# Mutating a nanobody against segregation and condensation protein B

The target was segregation and condensation protein B from Oscillospiraceae: MEKHEIEAMLEAVLFAHGDPVGADRLAAALELPESLVADALAALQKKYAAPGSGLTLLQLGGHWQLATKNEYGPWVRRALETRRAAPLSNAALETLTVIAYNQPVSRAFIEQVRGVDSSSSVSGLLEKGLIEEAGRLDLPGRPVSFRTTDHFLRVFGLSSLDDLPPIHGPIHGEEEAGKEGEP

The starting binder was a 126-residue nanobody: QVQLVESGGGLVQAGGSLRLSCAASGRFLPIFNFGWFRQAPGKEREIVGAIRPNRGSTYYADSVRGRVTISRDYAQNTVYLQMNSLKPEDTAVYYCAAYFPFGGSPSELEGGIYYWGQGTQVTVSS

Computed backbone of the complex, before any changes:
């Protein structure tokens, strides 16, 4: 099977699917080795990166999604008569940051780090699809845990969680508290 | 909360260079995009450029493209704007801003800015 045929099949499936889809599921659907599909995805991504395309192929961890380029957002929103989503509250951003850097984590862990009730911010992030339940932790009480989603990666312009900026100092802002001999 | 403090402004002759710094402090800095804006007297505030959290993703306005570079030092929580080949029309107060990176073009930052710095004056004499 020629490379251009594989790329065309991937493009069609990615377009029809619309949502992020795993490279393993693409390989299974095409009945091809994952390595060939990975090479074809990289080639297709390079094709869309060229000037003159309004589309881009996003890598979101192990998932891939065909999307419009961000620089064309104003025209796309105007044509679709949609408005830009409201920014997250500071509470939501704090909660999201704790999850992003420590996932999978329970709400109790989030509240310990933030020092405040986080049930509302967790619920809001779930509703927006930025986080999801990630099973139960192997701790007493078996609490539900949370992790970030592919939508989180897309919103923050990341290809994977490895692209998160490094953390300097504590997530909860105590970087000076224990420095001068305080326990 | 996040605080942004710009520095490095001053008087420079046309053709000269300046490096502006934006020192950021706060608990949750890593996930913001950062941008540089400027406002000349009697004009609206305009974007100069922006940098995303992921490496290498920068944007520059056409009026400064090729003459400026934005970089970020994660260890120092500082964002830099290197400006070269300065012109009198670059005279303005320069602001650092932190913004939510939700899907939009950097030119659409107005509804999404979370924090502004106080600004630093850059004056380019002819």
């Amino acid at each position: 099977m020629e490379k251009h045929e594989i790329e065309a099949m991937l493009e069609a499936v990615l377009f029809a699917h619309g949502d992020p889809v795993g490279a393993d599921r693409l390989a299974a659907a095409l009945e091809l080795p994952e390595s060939l599909v990975a090479d074809a995805l990289a080639a297709l991504q390079k094709k869309y990166a060229a000037p003159g395309s309004g589309l881009t192929l996003l890598q979101l961890g192990g998932h891939w999604q065909l999307a419009t380029k961000n620089e064309y957002g104003p025209w796309v929103r105007r044509a679709l008569e949609t408005r830009r989503a409201a920014p997250l509250s500071n509470a939501a951003l704090e909660t999201l940051t704790v999850i992003a850097y420590n996932q999978p984590v329970s709400r109790a862990f989030i509240e310990q780090v933030r020092g405040v009730d986080s049930s509302s911010s967790v619920s809001g992030l779930l509703e927006k699809g930025l986080i999801e339940e990630a099973g139960r932790l192997d701790l007493p009480g078996r609490p539900v845990s949370f992790r970030t989603t592919d939508h989180f990666l897309r919103v923050f312009g990341l290809s994977s969680l490895d692209d998160l900026p490094p953390i300097h100092g504590p997530i909860h802002g105590e970087e000076e508290a224990g420095k001068e001999g305080e326990p | 909360q996040v605080q942004l403090v710009e520095s490095g402004g001053g008087l420079v002759q046309a053709g000269g260079s300046l490096r502006l710094s934006c020192a950021a402090s706060g608990r949750f800095l890593p996930i913001f995009n950062f941008g540089w804006f400027r406002q000349a007297p009697g004009k609206e505030r305009e974007i100069v450029g922006a940098i995303r959290p992921n490496r290498g993703s920068t944007y520059y306005a056409d009026s400064v493209r090729g003459r400026v570079t934005i970089s970020r030092d994660y260890a120092q929580n500082t964002v830099y704007l290197q400006m070269n080949s300065l012109k009198p029309e670059d005279t303005a107060v320069y602001y650092c801003a932190a913004y939510f990176p939700f899907g939009g073009s950097p030119s659409e930052l107005e509804g999404g800015i979370y924090y502004w710095g106080q600004g630093t004056q850059v004056t380019v004499s002819s």

Residues are numbered sequentially along each chain, without an antibody numbering scheme. All structures and binding outcomes here were computed, and none has been measured.

The site spanned several target helices and their connecting loops. It offered a largely hydrophobic surface, including Leu88, Leu93, Thr97, Tyr101, Val155 and Phe156, along with a basic patch at Arg77 and Arg84. In the starting model, the binder's CDR1 and part of CDR3 covered the hydrophobic surface, while another stretch of CDR3 reached the arginines. CDR2 lay against target Gly157 and Pro165.

## Round 1: Pro101Gly

The Pro101Gly mutation seemed to hurt predicted binding. In CDR3, Pro101 had rested against target Phe156, and with glycine the complex could not be modelled reliably. Glycine removes the ring and frees the backbone, either of which might have unsettled this version of the loop. The starting design remained the current lead.

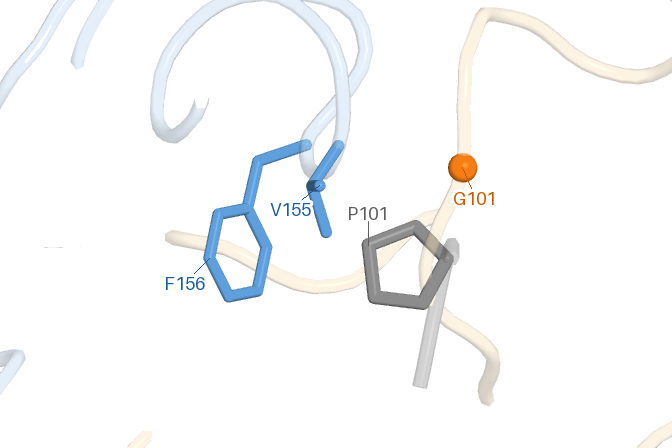
Pro101Gly beside target Val155 and Phe156, with the old side chain in gray, the new residue in orange and the target's residues in blue. Here and below, any dashes link polar atoms that lie close in one sampled model; the discussion ignores those that don't recur across predictions.

## Round 2: Ile31Leu

With Ile31Leu applied, binding was predicted to be enhanced. Ile31, in CDR1, had packed against target Thr97 and Phe156. Leucine kept both and also reached Leu96 and Phe152, probably because branching farther from the backbone let it extend deeper into the hydrophobic surface. Elsewhere, binder Pro30 picked up target Ile171, and binder Tyr114 left target Leu93. This variant became the current lead.

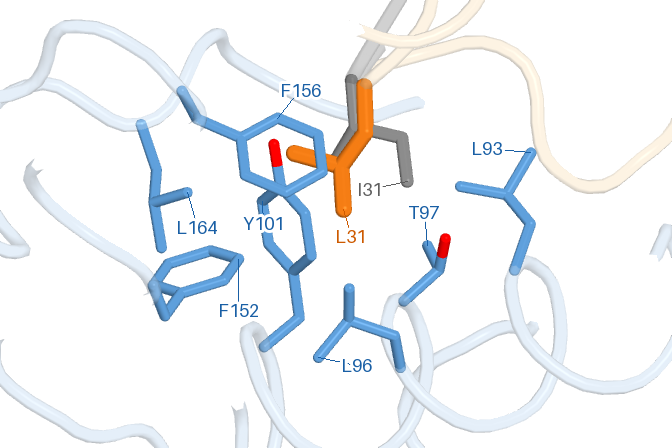
Ile31Leu among target Leu93, Leu96, Thr97, Phe152 and Phe156.

## Round 3: Arg27Gly and Phe102Ser

The variant with Arg27Gly and Phe102Ser behaved in the modelling as a severely compromised binder. Arg27 in CDR1 had hydrogen-bonded to the backbone of target Val113, and Phe102 in CDR3 had leaned on target Pro87. The double mutant had no dependable placement on the target. Removing a large contacting side chain from each loop plausibly explains this, though their shares cannot be separated. Neither mutation was kept.

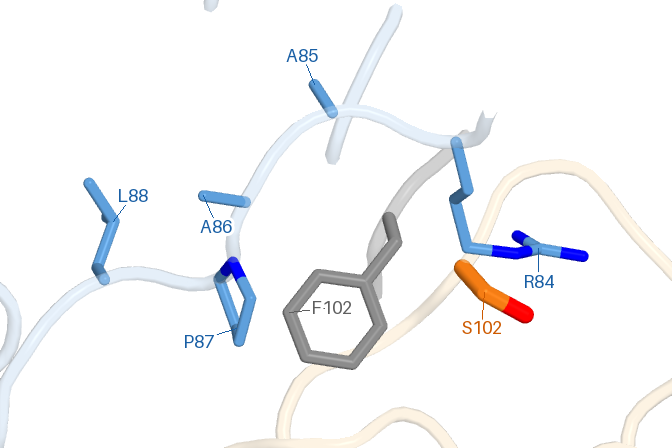
Phe102Ser beside the target loop from Arg84 to Leu88.

## Round 4: Gly112Glu

For Gly112Glu, the computed outcome was essentially no change in engagement of the target. Neither glycine nor glutamate made a persistent contact from this CDR3 position, so the added charge apparently went unused. The current lead kept Gly112.

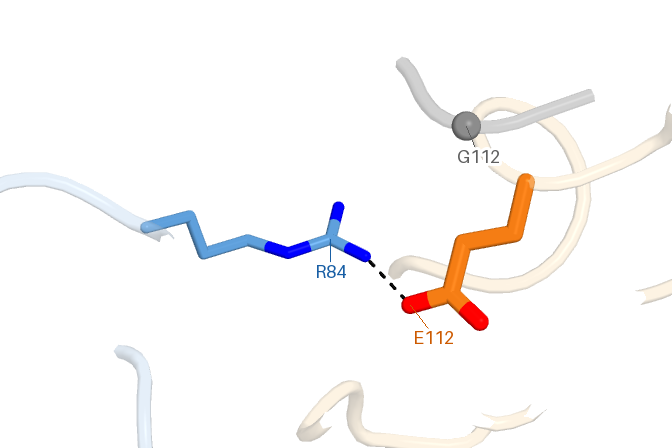
Gly112Glu with target Arg84.

## Round 5: Phe28Tyr and Leu31Met

Two mutations were made in CDR1, Phe28Tyr and Leu31Met, and predicted binding declined. Phe28 had lain on target Glu94, Thr97 and Val98, and tyrosine exchanged Val98 for Ile171. Methionine retained target Thr97, Phe152 and Phe156 but traded Leu96 for Tyr101. Binder Glu108 also gained a salt bridge to target Arg84, and binder Tyr114 regained target Leu93.

These contacts do not readily explain the decline. Ordering a flexible methionine may have carried a cost, but neither mutation was tested alone, and both were dropped.

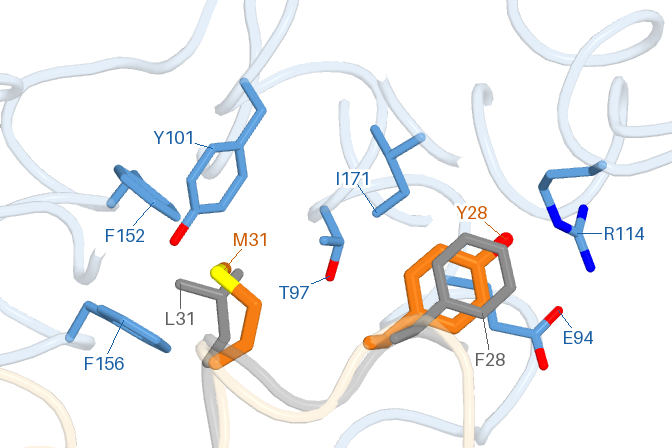
Leu31Met and Phe28Tyr with target Glu94, Thr97, Tyr101, Phe152, Phe156 and Ile171.

## Round 6: Phe28Tyr, Arg52Ser and Pro101Ser

Compared with the current lead, Phe28Tyr, Arg52Ser and Pro101Ser together were predicted to preserve affinity. Tyr28 held target Glu94 and Thr97 without Val98. Arg52 in CDR2 had only grazed target Asn70 and Val155 through Gly157, and serine made no lasting contact. Ser101 brushed target Val155 where proline had packed on Phe156.

Tyrosine's being tolerated here casts some suspicion on methionine in the previous round, although the mutations could have offset one another. The current lead was unchanged.

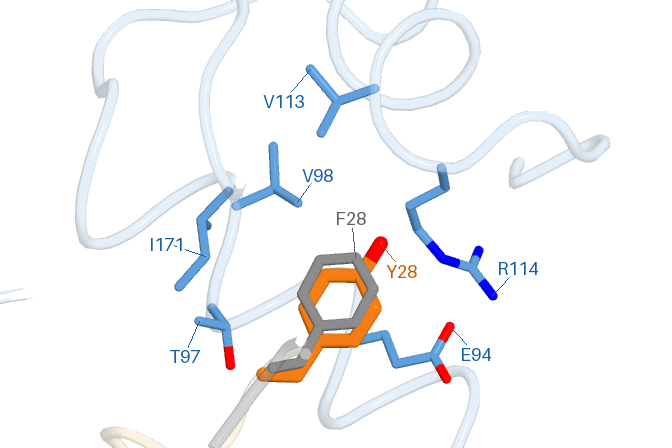
Phe28Tyr near target Glu94, Thr97, Val98 and Ile171.

## Round 7: Asn33Thr and Phe100His

The combination of Asn33Thr and Phe100His seemed to help modelled binding. Position 33 in CDR1 had no stable target contact before or after. In CDR3, Phe100 had been packing on target Leu88 and Leu93, whereas histidine sat against Val155 and Phe156.

Other contacts shifted too. Binder Phe102 took up target Leu88 and binder Pro30 reached target Pro165, while binder Pro101 lost target Phe156. Binder Glu108 exchanged its backbone hydrogen bond to target Arg84 for a salt bridge. The smaller, more polar ring may have let CDR3 settle differently, but an indirect effect of Thr33 is also possible. Both mutations were carried forward.

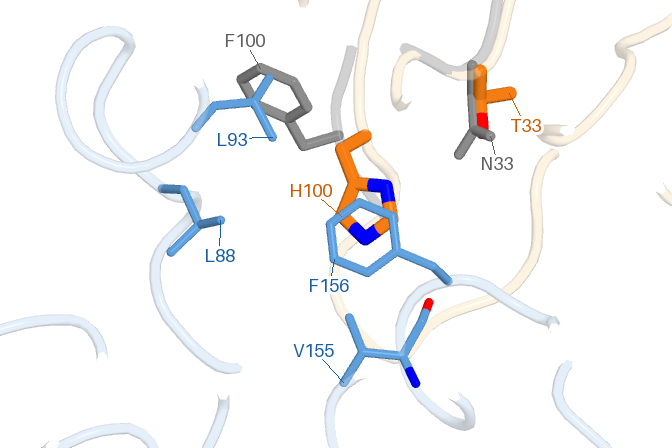
Phe100His and Asn33Thr with target Leu88, Leu93, Val155 and Phe156.

## Round 8: Tyr99Ala, Gly103Asn and Gly112Glu

With Tyr99Ala, Gly103Asn and Gly112Glu applied to CDR3, binding was expected to be stronger. None of the old residues had held a steady target contact, and neither did Ala99. Asn103, however, hydrogen-bonded to target Asn70 and packed on Val155, while Glu112 lay against target Arg84 and formed a salt bridge with it.

Binder His100 gained a hydrogen bond to the backbone of target Leu88 and contact with Ser89, giving up Phe156. Binder Pro101 reached target Leu93. Meanwhile binder Pro30 left target Pro165, and binder Arg52 lost a hydrogen bond to the backbone of target Val155.

The new polar pairings probably contributed. Since Gly112Glu alone had been neutral, its salt bridge may have depended on the other mutations made since then. All three joined the current lead.

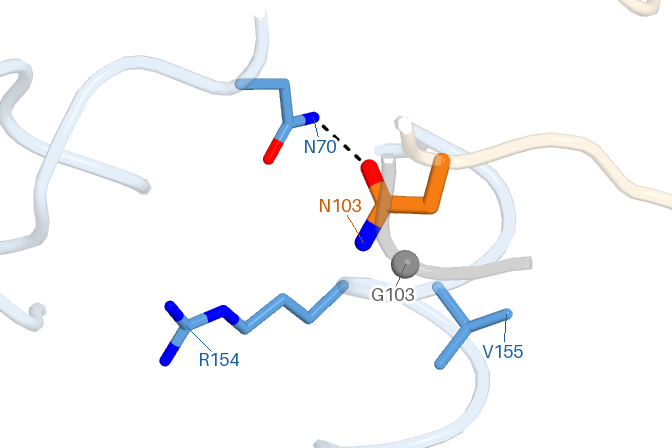
Gly103Asn with target Asn70, Arg154 and Val155.

## Round 9: Phe32Ile

Variant Phe32Ile was modelled as a binder about equivalent to the current lead. The CDR1 phenylalanine had packed against target Leu93, which isoleucine only skimmed. Hydrogen bonds from binder Tyr114 to the target Leu88 backbone and from binder Tyr115 to target Asn90 also disappeared. Why these losses cost so little is unclear from the contacts. Phe32 was retained.

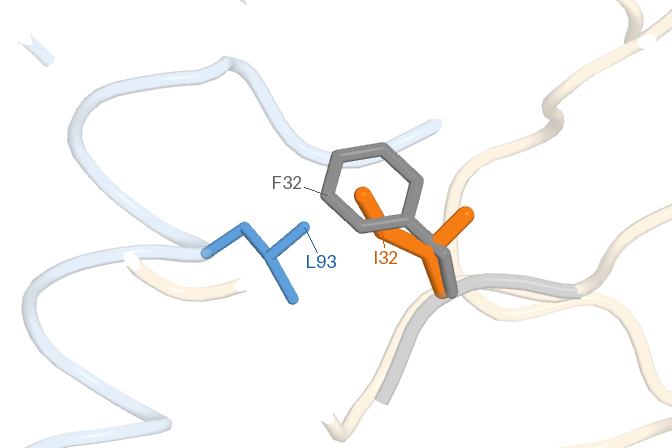
Phe32Ile next to target Leu93.

## Round 10: Pro101Gly

The predicted outcome of Pro101Gly for engagement of the target was an improvement. Proline had been packing on target Leu93 and Phe156, while glycine made only glancing contact with Val155 and Phe156. Binder Asn103 shifted from target Val155 onto Phe156, binder Tyr114 gained target Asn90, and binder His100 lost target Ser89.

The same mutation had been unfavorable in round 1, but binder positions 99, 100 and 103, among others, had since changed. In the remodelled loop, backbone freedom may have helped the neighbors fit. Gly101 was carried forward.

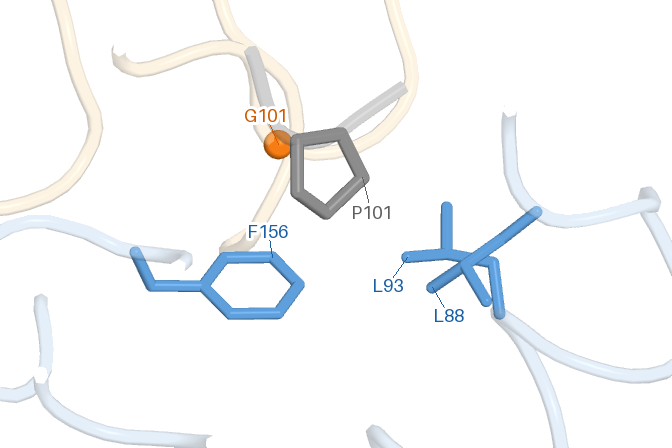
Pro101Gly with target Leu88, Leu93 and Phe156.

## Round 11: Phe28Pro, Phe102Ile and Glu108Thr

The binder received Phe28Pro, Phe102Ile and Glu108Thr, and predicted binding fell sharply. No convincing bound arrangement emerged. Phe28 had covered target Glu94, Thr97 and Val98, and Glu108 had packed on target Pro74 and formed salt bridges with Arg77 and Arg84. Phe102 had been only marginally in touch with target Arg84.

Proline cannot supply a broad aromatic face, and threonine lacks glutamate's reach and charge. Those two mutations are therefore the likelier causes, though neither was isolated. The variant was discarded.

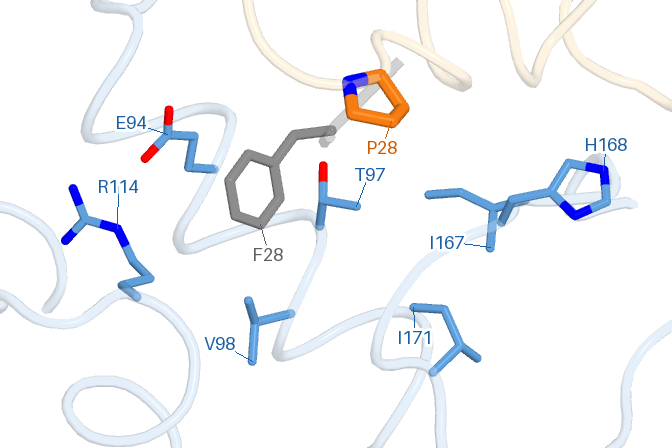
Phe28Pro near target Glu94, Thr97, Val98 and Arg114.

## Round 12: Ser107Arg

Ser107Arg was predicted to leave affinity about where it stood in the current lead. This CDR3 serine had barely reached target Pro74. Arginine packed on target Trp75, as its flat, cationic end often does with aromatic rings, but binder Tyr114 lost its hydrogen bond to the target Leu88 backbone. The gain and loss may have cancelled, and Ser107 stayed.

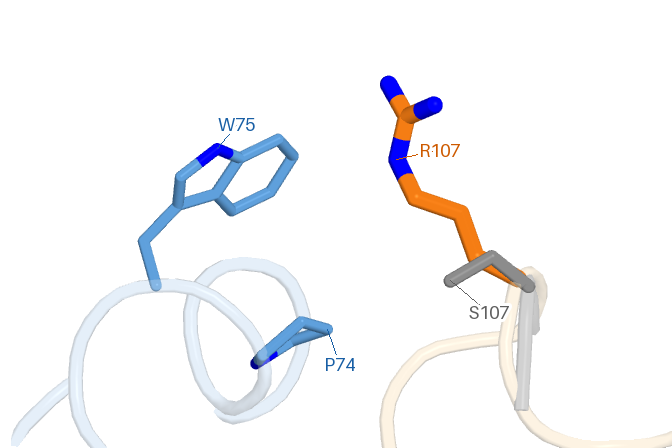
Ser107Arg beside target Pro74 and Trp75.

## Round 13: Pro30Val and His100Val

Pairing Pro30Val with His100Val appeared to hurt computed binding. In CDR1, Val30 kept proline's contacts with target Tyr101 and Ile167 but swapped Thr97 for Pro165. His100 had packed on target Leu88, Asn90 and Leu93, hydrogen-bonding to the Leu88 backbone and to Asn90. Val100 offered only packing, on target Leu93 and Phe156, while binder Tyr114 gained target Pro87.

Losing histidine's hydrogen bonds is a plausible explanation, although removing proline's restraint on CDR1 could also have mattered. Neither mutation was adopted.

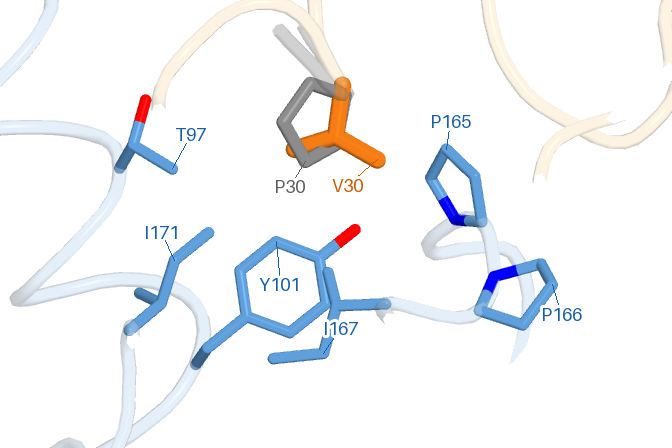
Pro30Val among target Thr97, Tyr101, Pro165 and Ile167.

## Round 14: Leu31Gln, Asn54Val and Glu108Asp

With Leu31Gln, Asn54Val and Glu108Asp applied, expected binding was greatly reduced. The nanobody could not be placed with confidence, so only the old contacts offer clues. Glutamine put a polar amide where leucine had met target Thr97, Phe152 and Phe156. Asn54 in CDR2 had packed on target Gly157 and Leu158 and hydrogen-bonded to the Gly157 backbone, a bond that valine's side chain cannot make. Aspartate kept the charge at 108 but had less reach toward target Arg77 and Arg84. Any of these could have contributed, and the current lead stood.

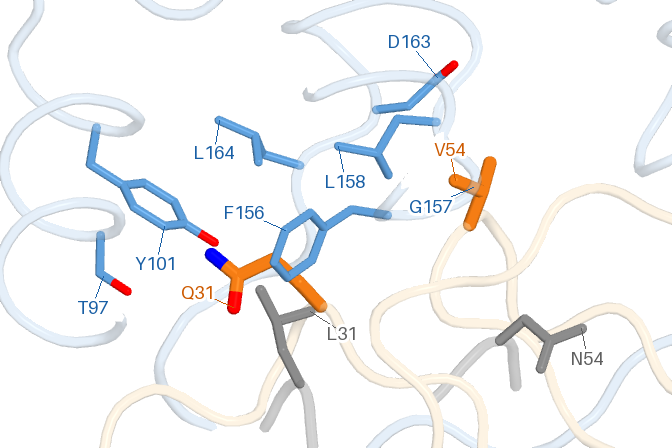
Leu31Gln and Asn54Val with target Thr97, Tyr101, Phe156, Gly157 and Leu158.

## Round 15: Leu31Ala

Variant Leu31Ala behaved in the predictions as a much poorer binder. It yielded no trustworthy model of the complex. A methyl group presumably could not fill the space leucine had occupied against target Thr97, Phe152 and Phe156. Because this mutation came alone, it tied a large predicted loss directly to position 31. Leucine was kept.

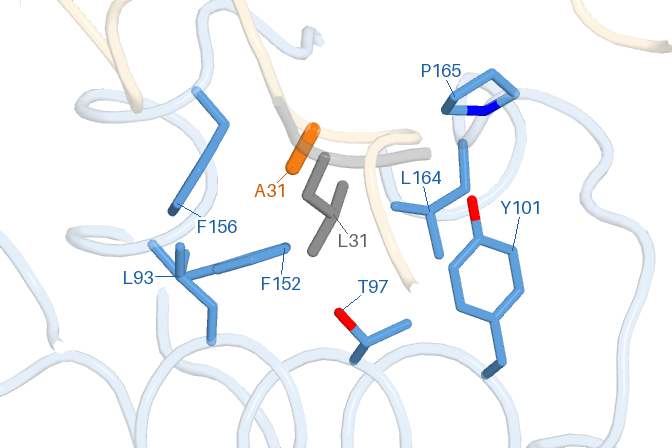
Leu31Ala among target Leu93, Thr97, Tyr101, Phe152 and Phe156.

## Round 16: Leu31Ile and Gly104Phe

The computed outcome of Leu31Ile with Gly104Phe was a large loss in engagement. Isoleucine kept target Phe156 and touched Leu93, but gave up Thr97 and Phe152. In CDR3, Gly104 had lightly contacted target Asn70 and Arg84, and phenylalanine merely brushed Asn70.

The neighboring binder Asn103 lost its hydrogen bonds to target Asn70 and the Arg154 backbone. Binder Pro30 moved from target Tyr101 to Pro165, and binder Phe102 gained target Pro87 and Leu88. A poorer fit for isoleucine would agree with round 2, and bulk at 104 may also have distorted CDR3. Both mutations were rejected.

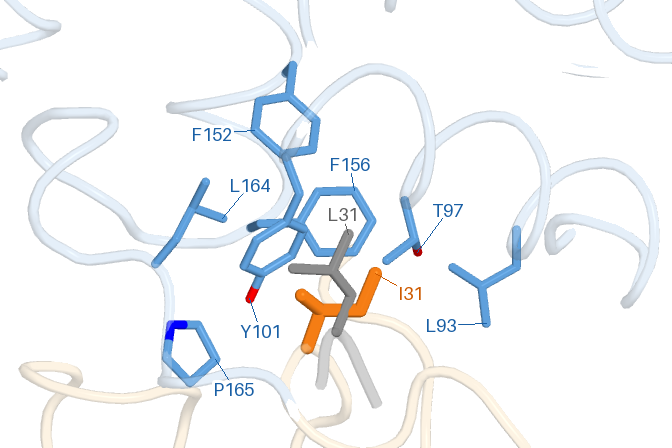
Leu31Ile among target Leu93, Thr97, Tyr101, Phe152 and Phe156.

## The resulting design and what the target favors

The best design overall came from round 10: QVQLVESGGGLVQAGGSLRLSCAASGRFLPLFTFGWFRQAPGKEREIVGAIRPNRGSTYYADSVRGRVTISRDYAQNTVYLQMNSLKPEDTAVYYCAAAHGFNGSPSELEGEIYYWGQGTQVTVSS

It carried Ile31Leu, Asn33Thr, Tyr99Ala, Phe100His, Pro101Gly, Gly103Asn and Gly112Glu. Its interface was modelled with confidence, and its predicted binding was far better than that of the starting nanobody.

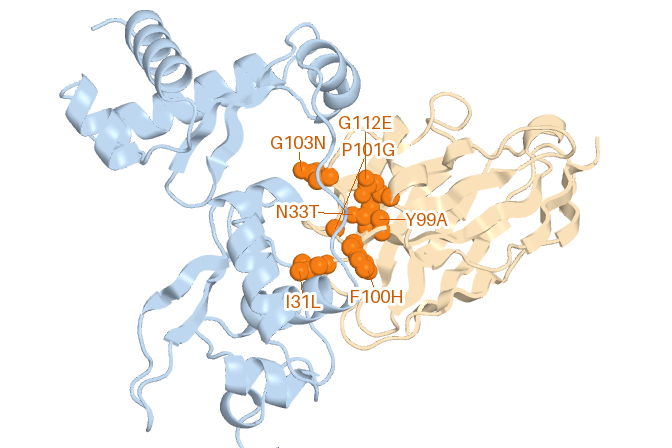
The whole final complex, with the target in pale blue, the binder in pale orange and the side chains that differ from the start as orange spheres.

The clearest preference in the predictions was for leucine at binder position 31, against target Thr97, Phe152 and Phe156. Isoleucine did less well and alanine far worse. Around it, the favored design had an aromatic ring at 28 over target Glu94, Thr97 and Val98, proline at 30 against target Tyr101, and Arg27 and Asn54 hydrogen-bonding to the target backbone.

In CDR3, the predictions favored polar side chains with specific partners: histidine at 100 for target Leu88 and Asn90, asparagine at 103 for target Asn70 and Arg154, and glutamates at 108 and 112 for the basic patch. That evidence came from combined mutations, so each assignment is less certain. Glycine at 101 was favored only in the remodelled loop, while positions 32 and 107 tolerated the substitutions tried.

The predictions argued against shrinking Leu31. They also disfavored combinations that made position 31 polar, put proline at 28, stripped Arg27 and Phe102, removed the hydrogen bonds of His100 or Asn54, shortened Glu108 or added bulk at 104.